Interviewer: What surface of the target does this binder cover?

Designer: It covers a loop on bacterial small ribosomal subunit protein uS8, along with neighboring strands and a little of one helix. Basic and hydrophobic side chains lie close together there.

Interviewer: The target sequence is: MAVTDPIADYLTRIRNAQIAGHRVVIIPASKTKKRMTEILYDQGYILKYKFDDEAGKGKQGEISIALKYEKDSKRPVIRKLIRVSKPGLRQYVGADALPRVINGLGIAIVSTSHGLMTDKQARKDNVGGEVLCYVY

The starting minibinder, 71 residues long, is: DEELARLAEQLSADELERLLRANGELRERFIRAMERFIATPEGKRDFMNPALAGLDNPETRAAFIAFARQQ

Modelled complex:
Amino acid sequence: MAVTDPIADYLTRIRNAQIAGHRVVIIPASKTKKRMTEILYDQGYILKYKFDDEAGKGKQGEISIALKYEKDSKRPVIRKLIRVSKPGLRQYVGADALPRVINGLGIAIVSTSHGLMTDKQARKDNVGGEVLCYVY
Amino acid sequence: DEELARLAEQLSADELERLLRANGELRERFIRAMERFIATPEGKRDFMNPALAGLDNPETRAAFIAFARQQ
């Protein structure tokens, strides 16, 4: 079945895998999803990742994500994944209106003219963009 | 949580973020308090998205301080 919001699907697959306690989640690849995965890794939300460009239906590629859980509590490191800018209601902000998720303890992933980046990096670069999601 | 309320009252949003990143137990308590605050009518007044609640907004900060002091 066709996916109308591939980013929402990406976030939902991660969320569902964490609820189920899975150690790895596999997601159909795209350039945007790969960049989001790199950001999640760089920000410490996932343990590791792998891109398999020959895997999947029609060699679309696959993203494998090793999910990160707290050592003692076993709770997922990612608490929330919130889809923000959706097809039909895009959410754009200027550099002066970039979000500050949980007082900076979380992130927003922003699509800018310079690529996907966190709200903090976008603020540092003084660029705005489309707010794809919040993570915390 | 009187400690969180006092810290939010005394520190800027940036100073608070730095402190919370250095202290894991305090950070965990803050995240939980913010999640509960965001669920309140006062916390939801952050215009377009409750998850954007930043304490650099004076009204939001004052409301959070009052909320945290009651917890």

How are substitutions judged?

Designer: Each design is compared with the current lead, initially the starting binder. All structures and outcomes come from computation, with no laboratory measurement behind them.

Interviewer: What happens with glutamine in place of the binder's Glu17 and leucine in place of Ala51?

Designer: Glu17, in helix 2, forms salt bridges with target Arg100 and Lys120 and rests against Gly104. Ala51, in a loop, has no lasting target contact. The pair is predicted to destabilize the complex greatly. No reliable pose emerges, but losing the negative charge is a plausible cause.

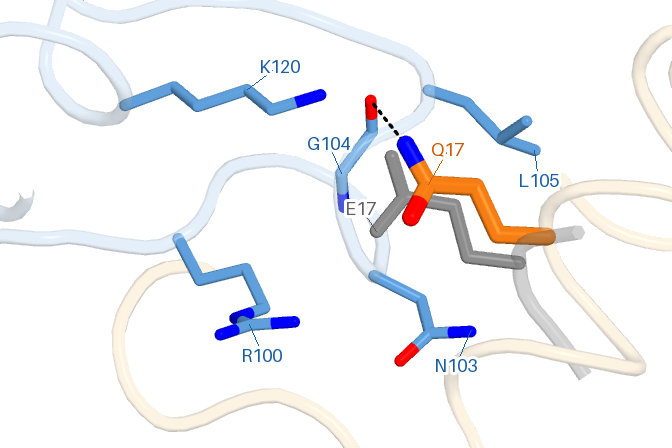
Glutamine (orange) in place of Glu17 (gray), with target residues including Arg100 and Lys120 in blue. Each close-up shows one of several predicted models, with close polar atoms joined by dashes; only those that persist from model to model count as bonds in the text.

Interviewer: And arginine in place of Glu17, with aspartate in place of Glu28?

Designer: Glu28, in helix 3, pairs with target Arg79, so both positions start with salt bridges. Predicted binding diminishes sharply, and the binder's placement is uncertain. Arginine may repel the basic patch, while the shorter aspartate may not reach its partner.

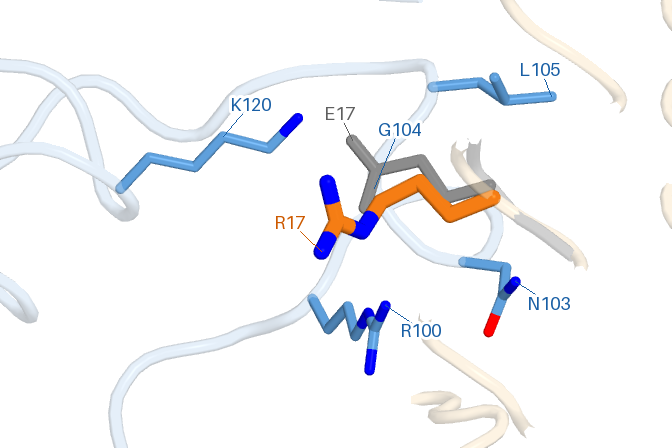
Arginine in place of Glu17, overlaid on the lead's pose near target Arg100 and Lys120.

Interviewer: What about alanine in place of Glu25 and leucine in place of Ala33?

Designer: Both sit in helix 3 without steadily touching the target. Predicted binding is essentially unchanged, and neither substitution is kept. The new side chains also stay off the target, which probably explains the tolerance.

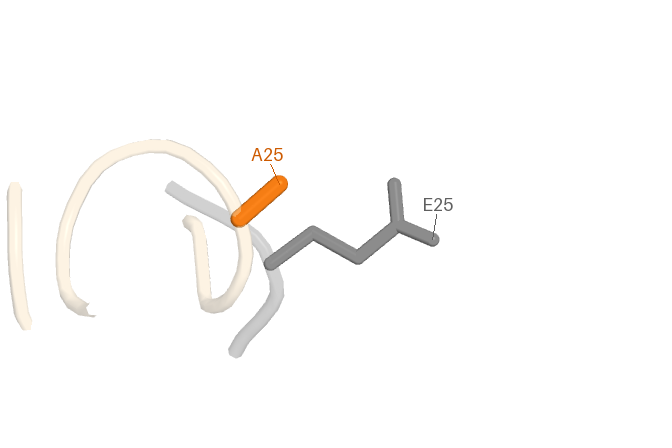
Alanine in place of Glu25, with no target residue close enough to draw.

Interviewer: Phenylalanine in place of Leu55, and glycine in place of Asp56?

Designer: In this binder loop, Leu55 makes a backbone hydrogen bond to target Asn103, and Asp56 pairs with target Arg100. The complex is predicted to be about as stable, so the lead stays. Phe55 lies against Asn103, while Arg100 loses its bridges to binder positions 56 and 17. The new packing may offset those losses.

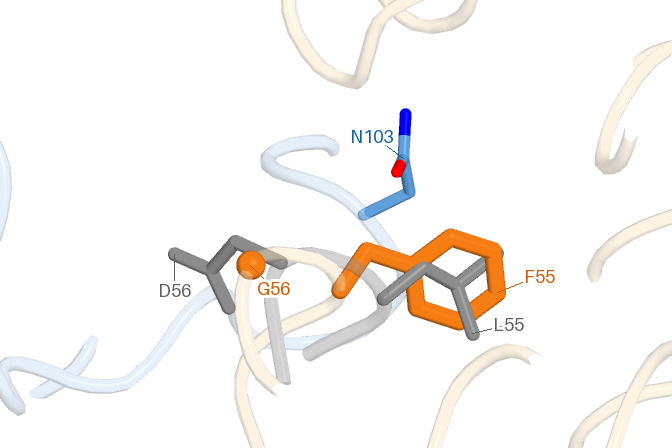
Phenylalanine and glycine in place of Leu55 and Asp56 near target Asn103, with the old binder overlaid on the new pose.

Interviewer: How about threonine in place of Leu16 and leucine in place of Phe30?

Designer: Leu16 only grazes target Asn103, whereas Phe30, in helix 3, nestles against target Ile102, Asn103 and Leu105. This design is predicted to diminish binding severely and has no dependable pose. Smaller side chains may leave the hydrophobic contact underfilled.

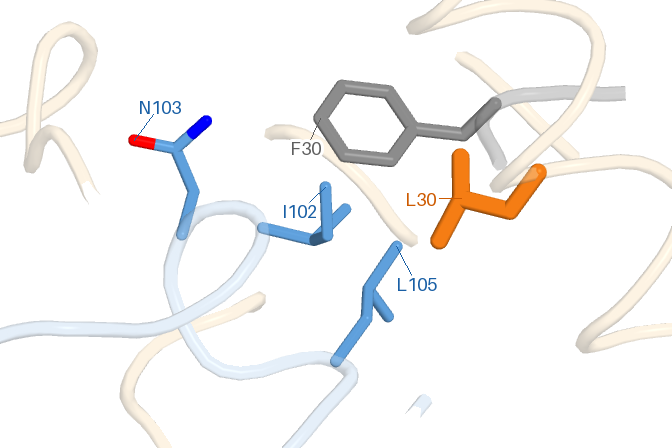
Leucine in place of Phe30, beside target Ile102, Asn103 and Leu105.

Interviewer: And glycine in place of Phe30, with arginine in place of Asp56?

Designer: Phe30 covers that same stretch of target loop, and Asp56 pairs with target Arg100. A large destabilization is predicted, with the geometry unresolved. Glycine removes the ring and may loosen the helix, while arginine could repel Arg100.

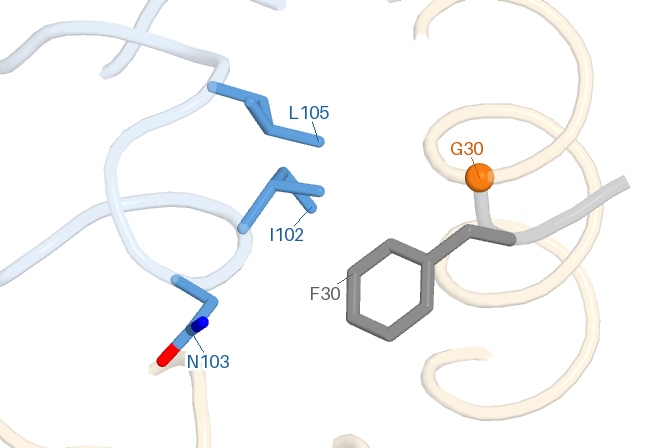
Glycine in place of Phe30, beside target Ile102, Asn103 and Leu105.

Interviewer: What of lysine in place of Glu35 and serine in place of Ala53?

Designer: Glu35, in helix 3, leans on target Tyr136, and Ala53, in the loop, brushes target Arg100. Together the substitutions are predicted to diminish binding greatly. No trustworthy pose shows why, though lysine may be unwelcome near target Arg79 and Lys80.

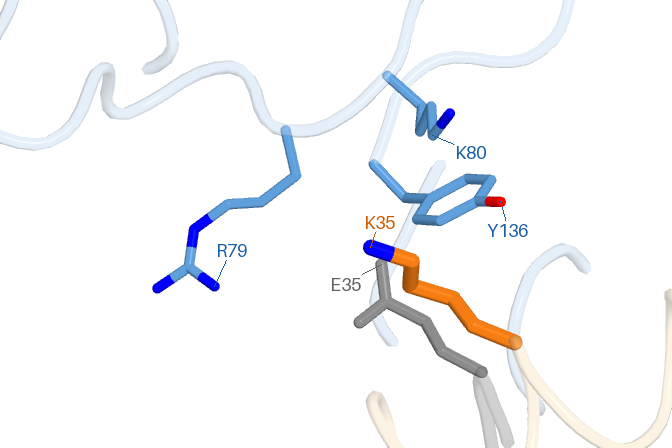
Lysine in place of Glu35, with target Arg79, Lys80 and Tyr136.

Interviewer: Leucine in place of Asp14, and aspartate in place of Glu17?

Designer: Both original acids pair with target Arg100, and Glu17 also reaches Lys120. The complex is predicted to be strongly destabilized. Leu14 makes no steady contact, and Asp17 merely skims target Asn103, Gly104 and Leu105. Aspartate keeps the charge yet loses the bridges, suggesting that reach matters, although losing Asp14 may contribute too.

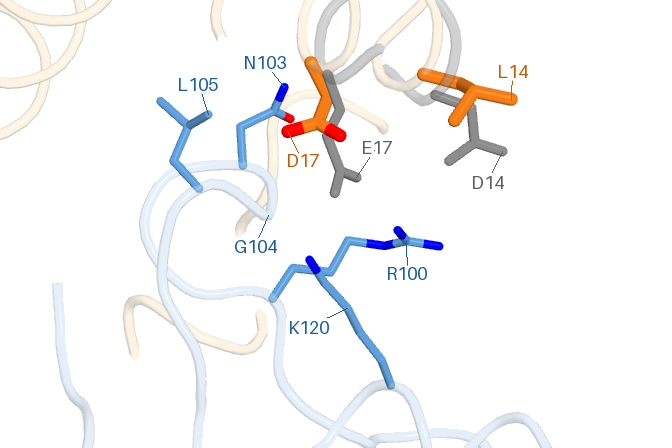
Aspartate in place of Glu17 and leucine in place of Asp14, near target Arg100, Asn103 and Lys120.

Interviewer: What about valine in place of Ala13 and leucine in place of Ile31?

Designer: Ala13, in helix 2, makes a backbone hydrogen bond to target Asn103. Ile31, in helix 3, sits against target Arg79 and Leu105. Predicted binding diminishes steeply, with no clear docking position. Valine's branching might crowd the backbone contact, or leucine might fit less well than isoleucine.

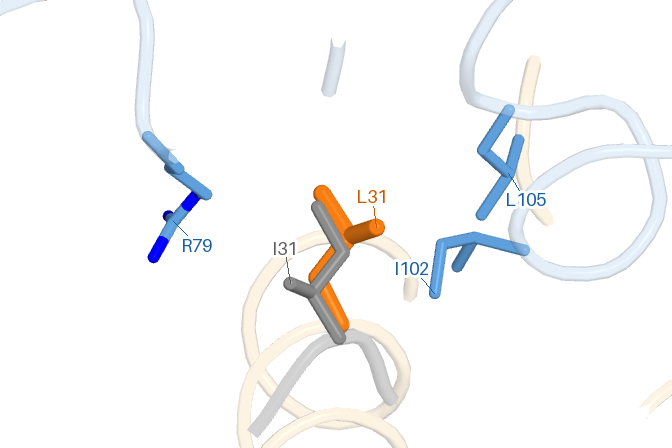
Leucine in place of Ile31, with target Arg79, Ile102 and Leu105.

Interviewer: Serine in place of Leu16, with leucine in place of Glu17?

Designer: Leu16 lightly touches target Asn103, while Glu17 bridges target Arg100 and Lys120. These substitutions are predicted to destabilize the complex severely, leaving the pose uncertain. Leucine cannot form salt bridges, and serine may weaken helix 2.

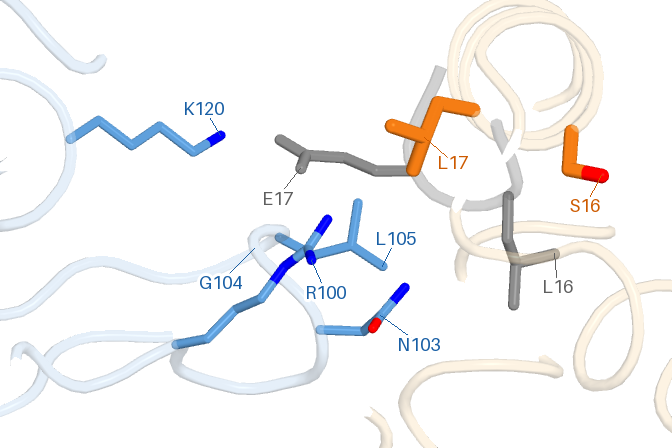
Leucine in place of Glu17 and serine in place of Leu16, overlaid on the lead's pose near target Arg100, Asn103 and Lys120.

Interviewer: Suppose glutamine in place of Glu17 comes with tyrosine in place of Asn49?

Designer: Glu17 has its salt bridges, and Asn49, in the loop, just reaches target Tyr134. This is predicted to diminish binding, though less than the earlier glutamine design. Gln17 still meets target Gly104, and Tyr49 grazes target Lys80 and Tyr134. The bridges at position 17 vanish, as does binder Asp14's to Arg100. That probably outweighs any relief from binder Arg21 no longer lying near target Lys120.

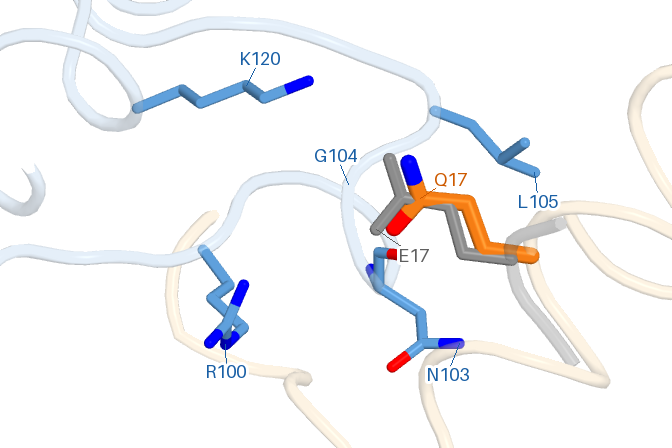
Glutamine in place of Glu17, with target Arg100, Gly104 and Lys120.

Interviewer: And valine in place of Leu20, with aspartate in place of Arg21?

Designer: Both helix 2 residues press on target Leu105. Arg21 also hydrogen bonds to the backbone of target Gly104, despite the like charge of nearby Lys120. The prediction is a greatly destabilized complex without a settled pose. The shorter side chains probably sacrifice both packing and the hydrogen bond.

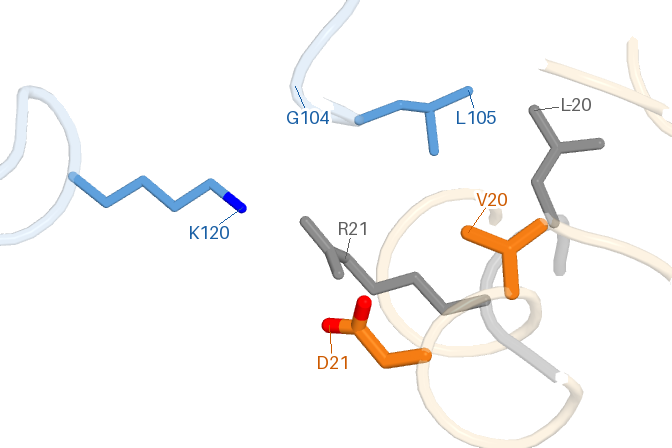
Aspartate in place of Arg21 and valine in place of Leu20, with target Gly104, Leu105 and Lys120.

Interviewer: Tyrosine in place of Glu17, and glutamate in place of Arg21?

Designer: Both originals contact target Gly104 and lie near Lys120, with opposite charges. Binding is predicted to diminish greatly, and the new contacts cannot be trusted. An acid at position 21 apparently cannot make up for what the two original side chains supply.

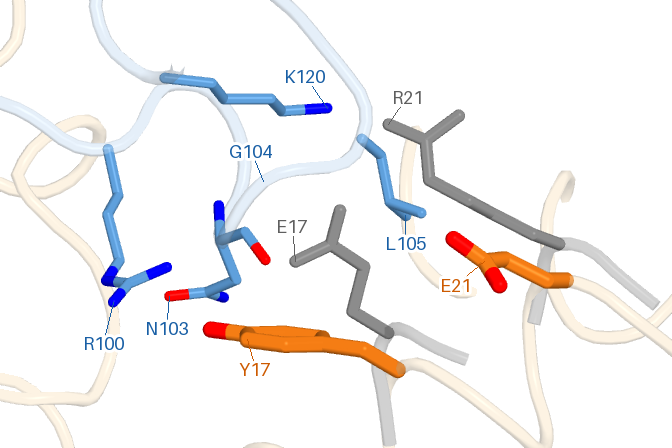
Tyrosine in place of Glu17 and glutamate in place of Arg21, near target Arg100, Gly104 and Lys120.

Interviewer: How about phenylalanine in place of Leu16 and serine in place of Glu17?

Designer: Leu16 skims target Asn103, next to Glu17 and its salt bridges. The pair is predicted to destabilize the complex heavily, and no convincing arrangement appears. Short, neutral serine probably forfeits the bridges, while phenylalanine's own effect cannot be separated.

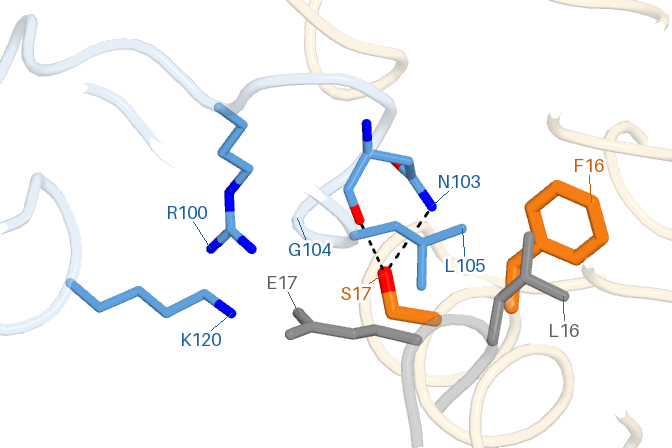
Serine in place of Glu17 and phenylalanine in place of Leu16, near target Arg100, Asn103 and Lys120.

Interviewer: Serine in place of Asp14, with alanine in place of Glu28?

Designer: These acids pair with target Arg100 and Arg79, respectively. Predicted binding is much diminished, with the binder's position in doubt. Neutralizing both likely removes electrostatic anchors from helices 2 and 3 at once.

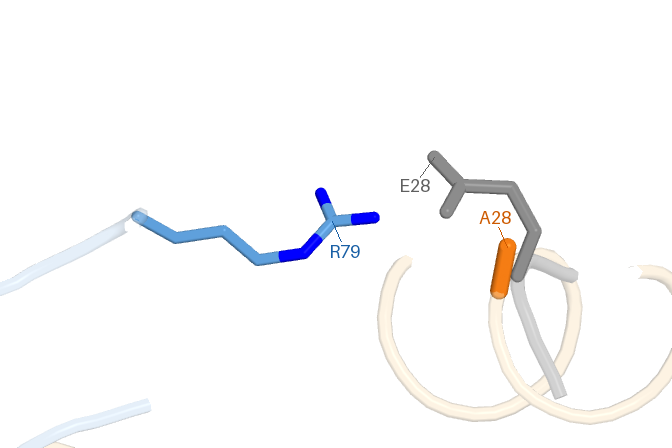
Alanine in place of Glu28, overlaid on the lead's pose beside target Arg79.

Interviewer: What about leucine in place of Ala33 and arginine in place of Lys44?

Designer: Neither Ala33, in helix 3, nor Lys44, in helix 4, steadily touches the target. The pair is predicted to stabilize the complex greatly, and this design becomes the current lead. Neither new residue makes steady contact, and binder Glu17 loses its bridge to target Arg100, so the contacts do not explain the gain. Leu33 made little difference alongside Ala25, which hints at Arg44 or the combination, perhaps acting through the binder's fold.

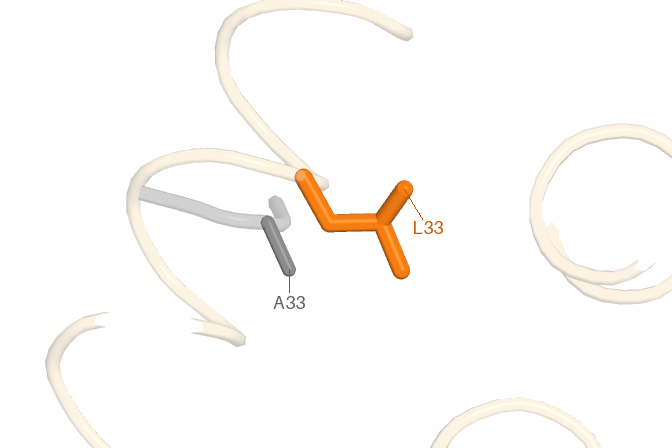
Leucine in place of Ala33, with no target residue close enough to draw.

Interviewer: On that lead, what about glutamine in place of Ile31 and tyrosine in place of Asn49?

Designer: Ile31 rests on target Arg79 and Leu105, and Asn49 brushes target Tyr134. This is predicted to diminish binding sharply, so the lead stays. The pose is unreliable, but polar glutamine may suit Leu105 poorly. Since the Leu31 design also suffers, isoleucine's shape may matter as well.

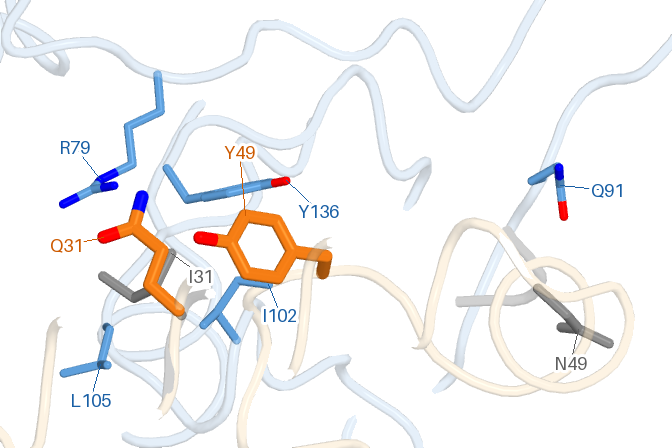
Glutamine in place of Ile31 and tyrosine in place of Asn49, overlaid on the lead's pose with target Arg79, Gln91, Leu105 and Tyr136.

Interviewer: And leucine in place of Asp46, with arginine in place of Glu59?

Designer: These acids, in helices 4 and 5, have no persistent target contact. The substitutions are predicted to boost binding, and both join the current lead. Their replacements make no steady contact either, so the interface offers no direct explanation, and neither can be credited alone.

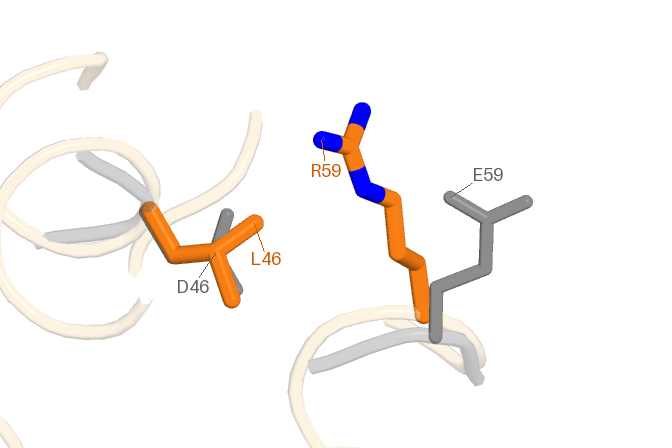
Leucine in place of Asp46 and arginine in place of Glu59, with no target residue close enough to draw.

Interviewer: Which design is best overall?

Designer: The one carrying Leu33, Arg44, Leu46 and Arg59. It has a confidently modelled interface and is predicted to bind far better than the start.

Its sequence is: DEELARLAEQLSADELERLLRANGELRERFIRLMERFIATPEGRRLFMNPALAGLDNPRTRAAFIAFARQQ

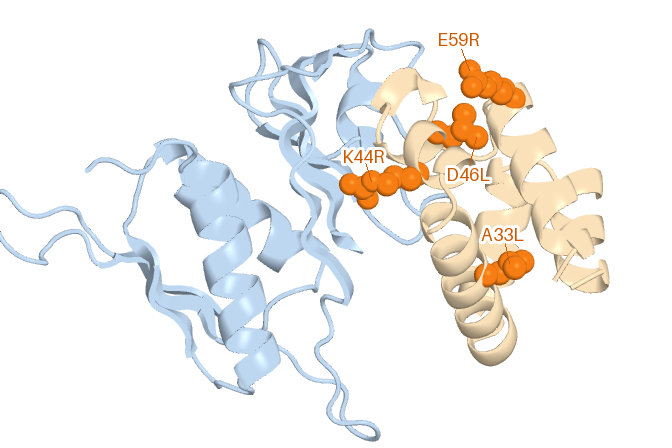
The final complex, with the target pale blue, the binder pale orange and the substituted side chains as orange spheres.

Interviewer: So what does this target want from a binder?

Designer: The predictions favor acids facing its basic residues: binder Asp14 and Asp56 at Arg100, Glu17 at Lys120, and Glu28 at Arg79. They also favor hydrophobic cover for target Ile102 and Leu105 from binder Leu20, Phe30, Ile31 and Met34. Binder Ala13, Arg21 and Glu35 add hydrogen bonds to target Asn103, Gly104 and Tyr136, respectively. In the final model, binder Phe47, Met48 and Pro50 extend the packing across a surface including target Ile82, Val93 and Tyr134, though no substitution tests them.

Because the substitutions come in pairs, individual roles remain inferences. Still, the predictions argue against replacing Glu17, shrinking Phe30, reshaping Ile31, shortening Leu20 and Arg21, or stripping the interface acids from helices 2 and 3. They favor preserving that face and varying positions away from the target, where the predicted gains arise.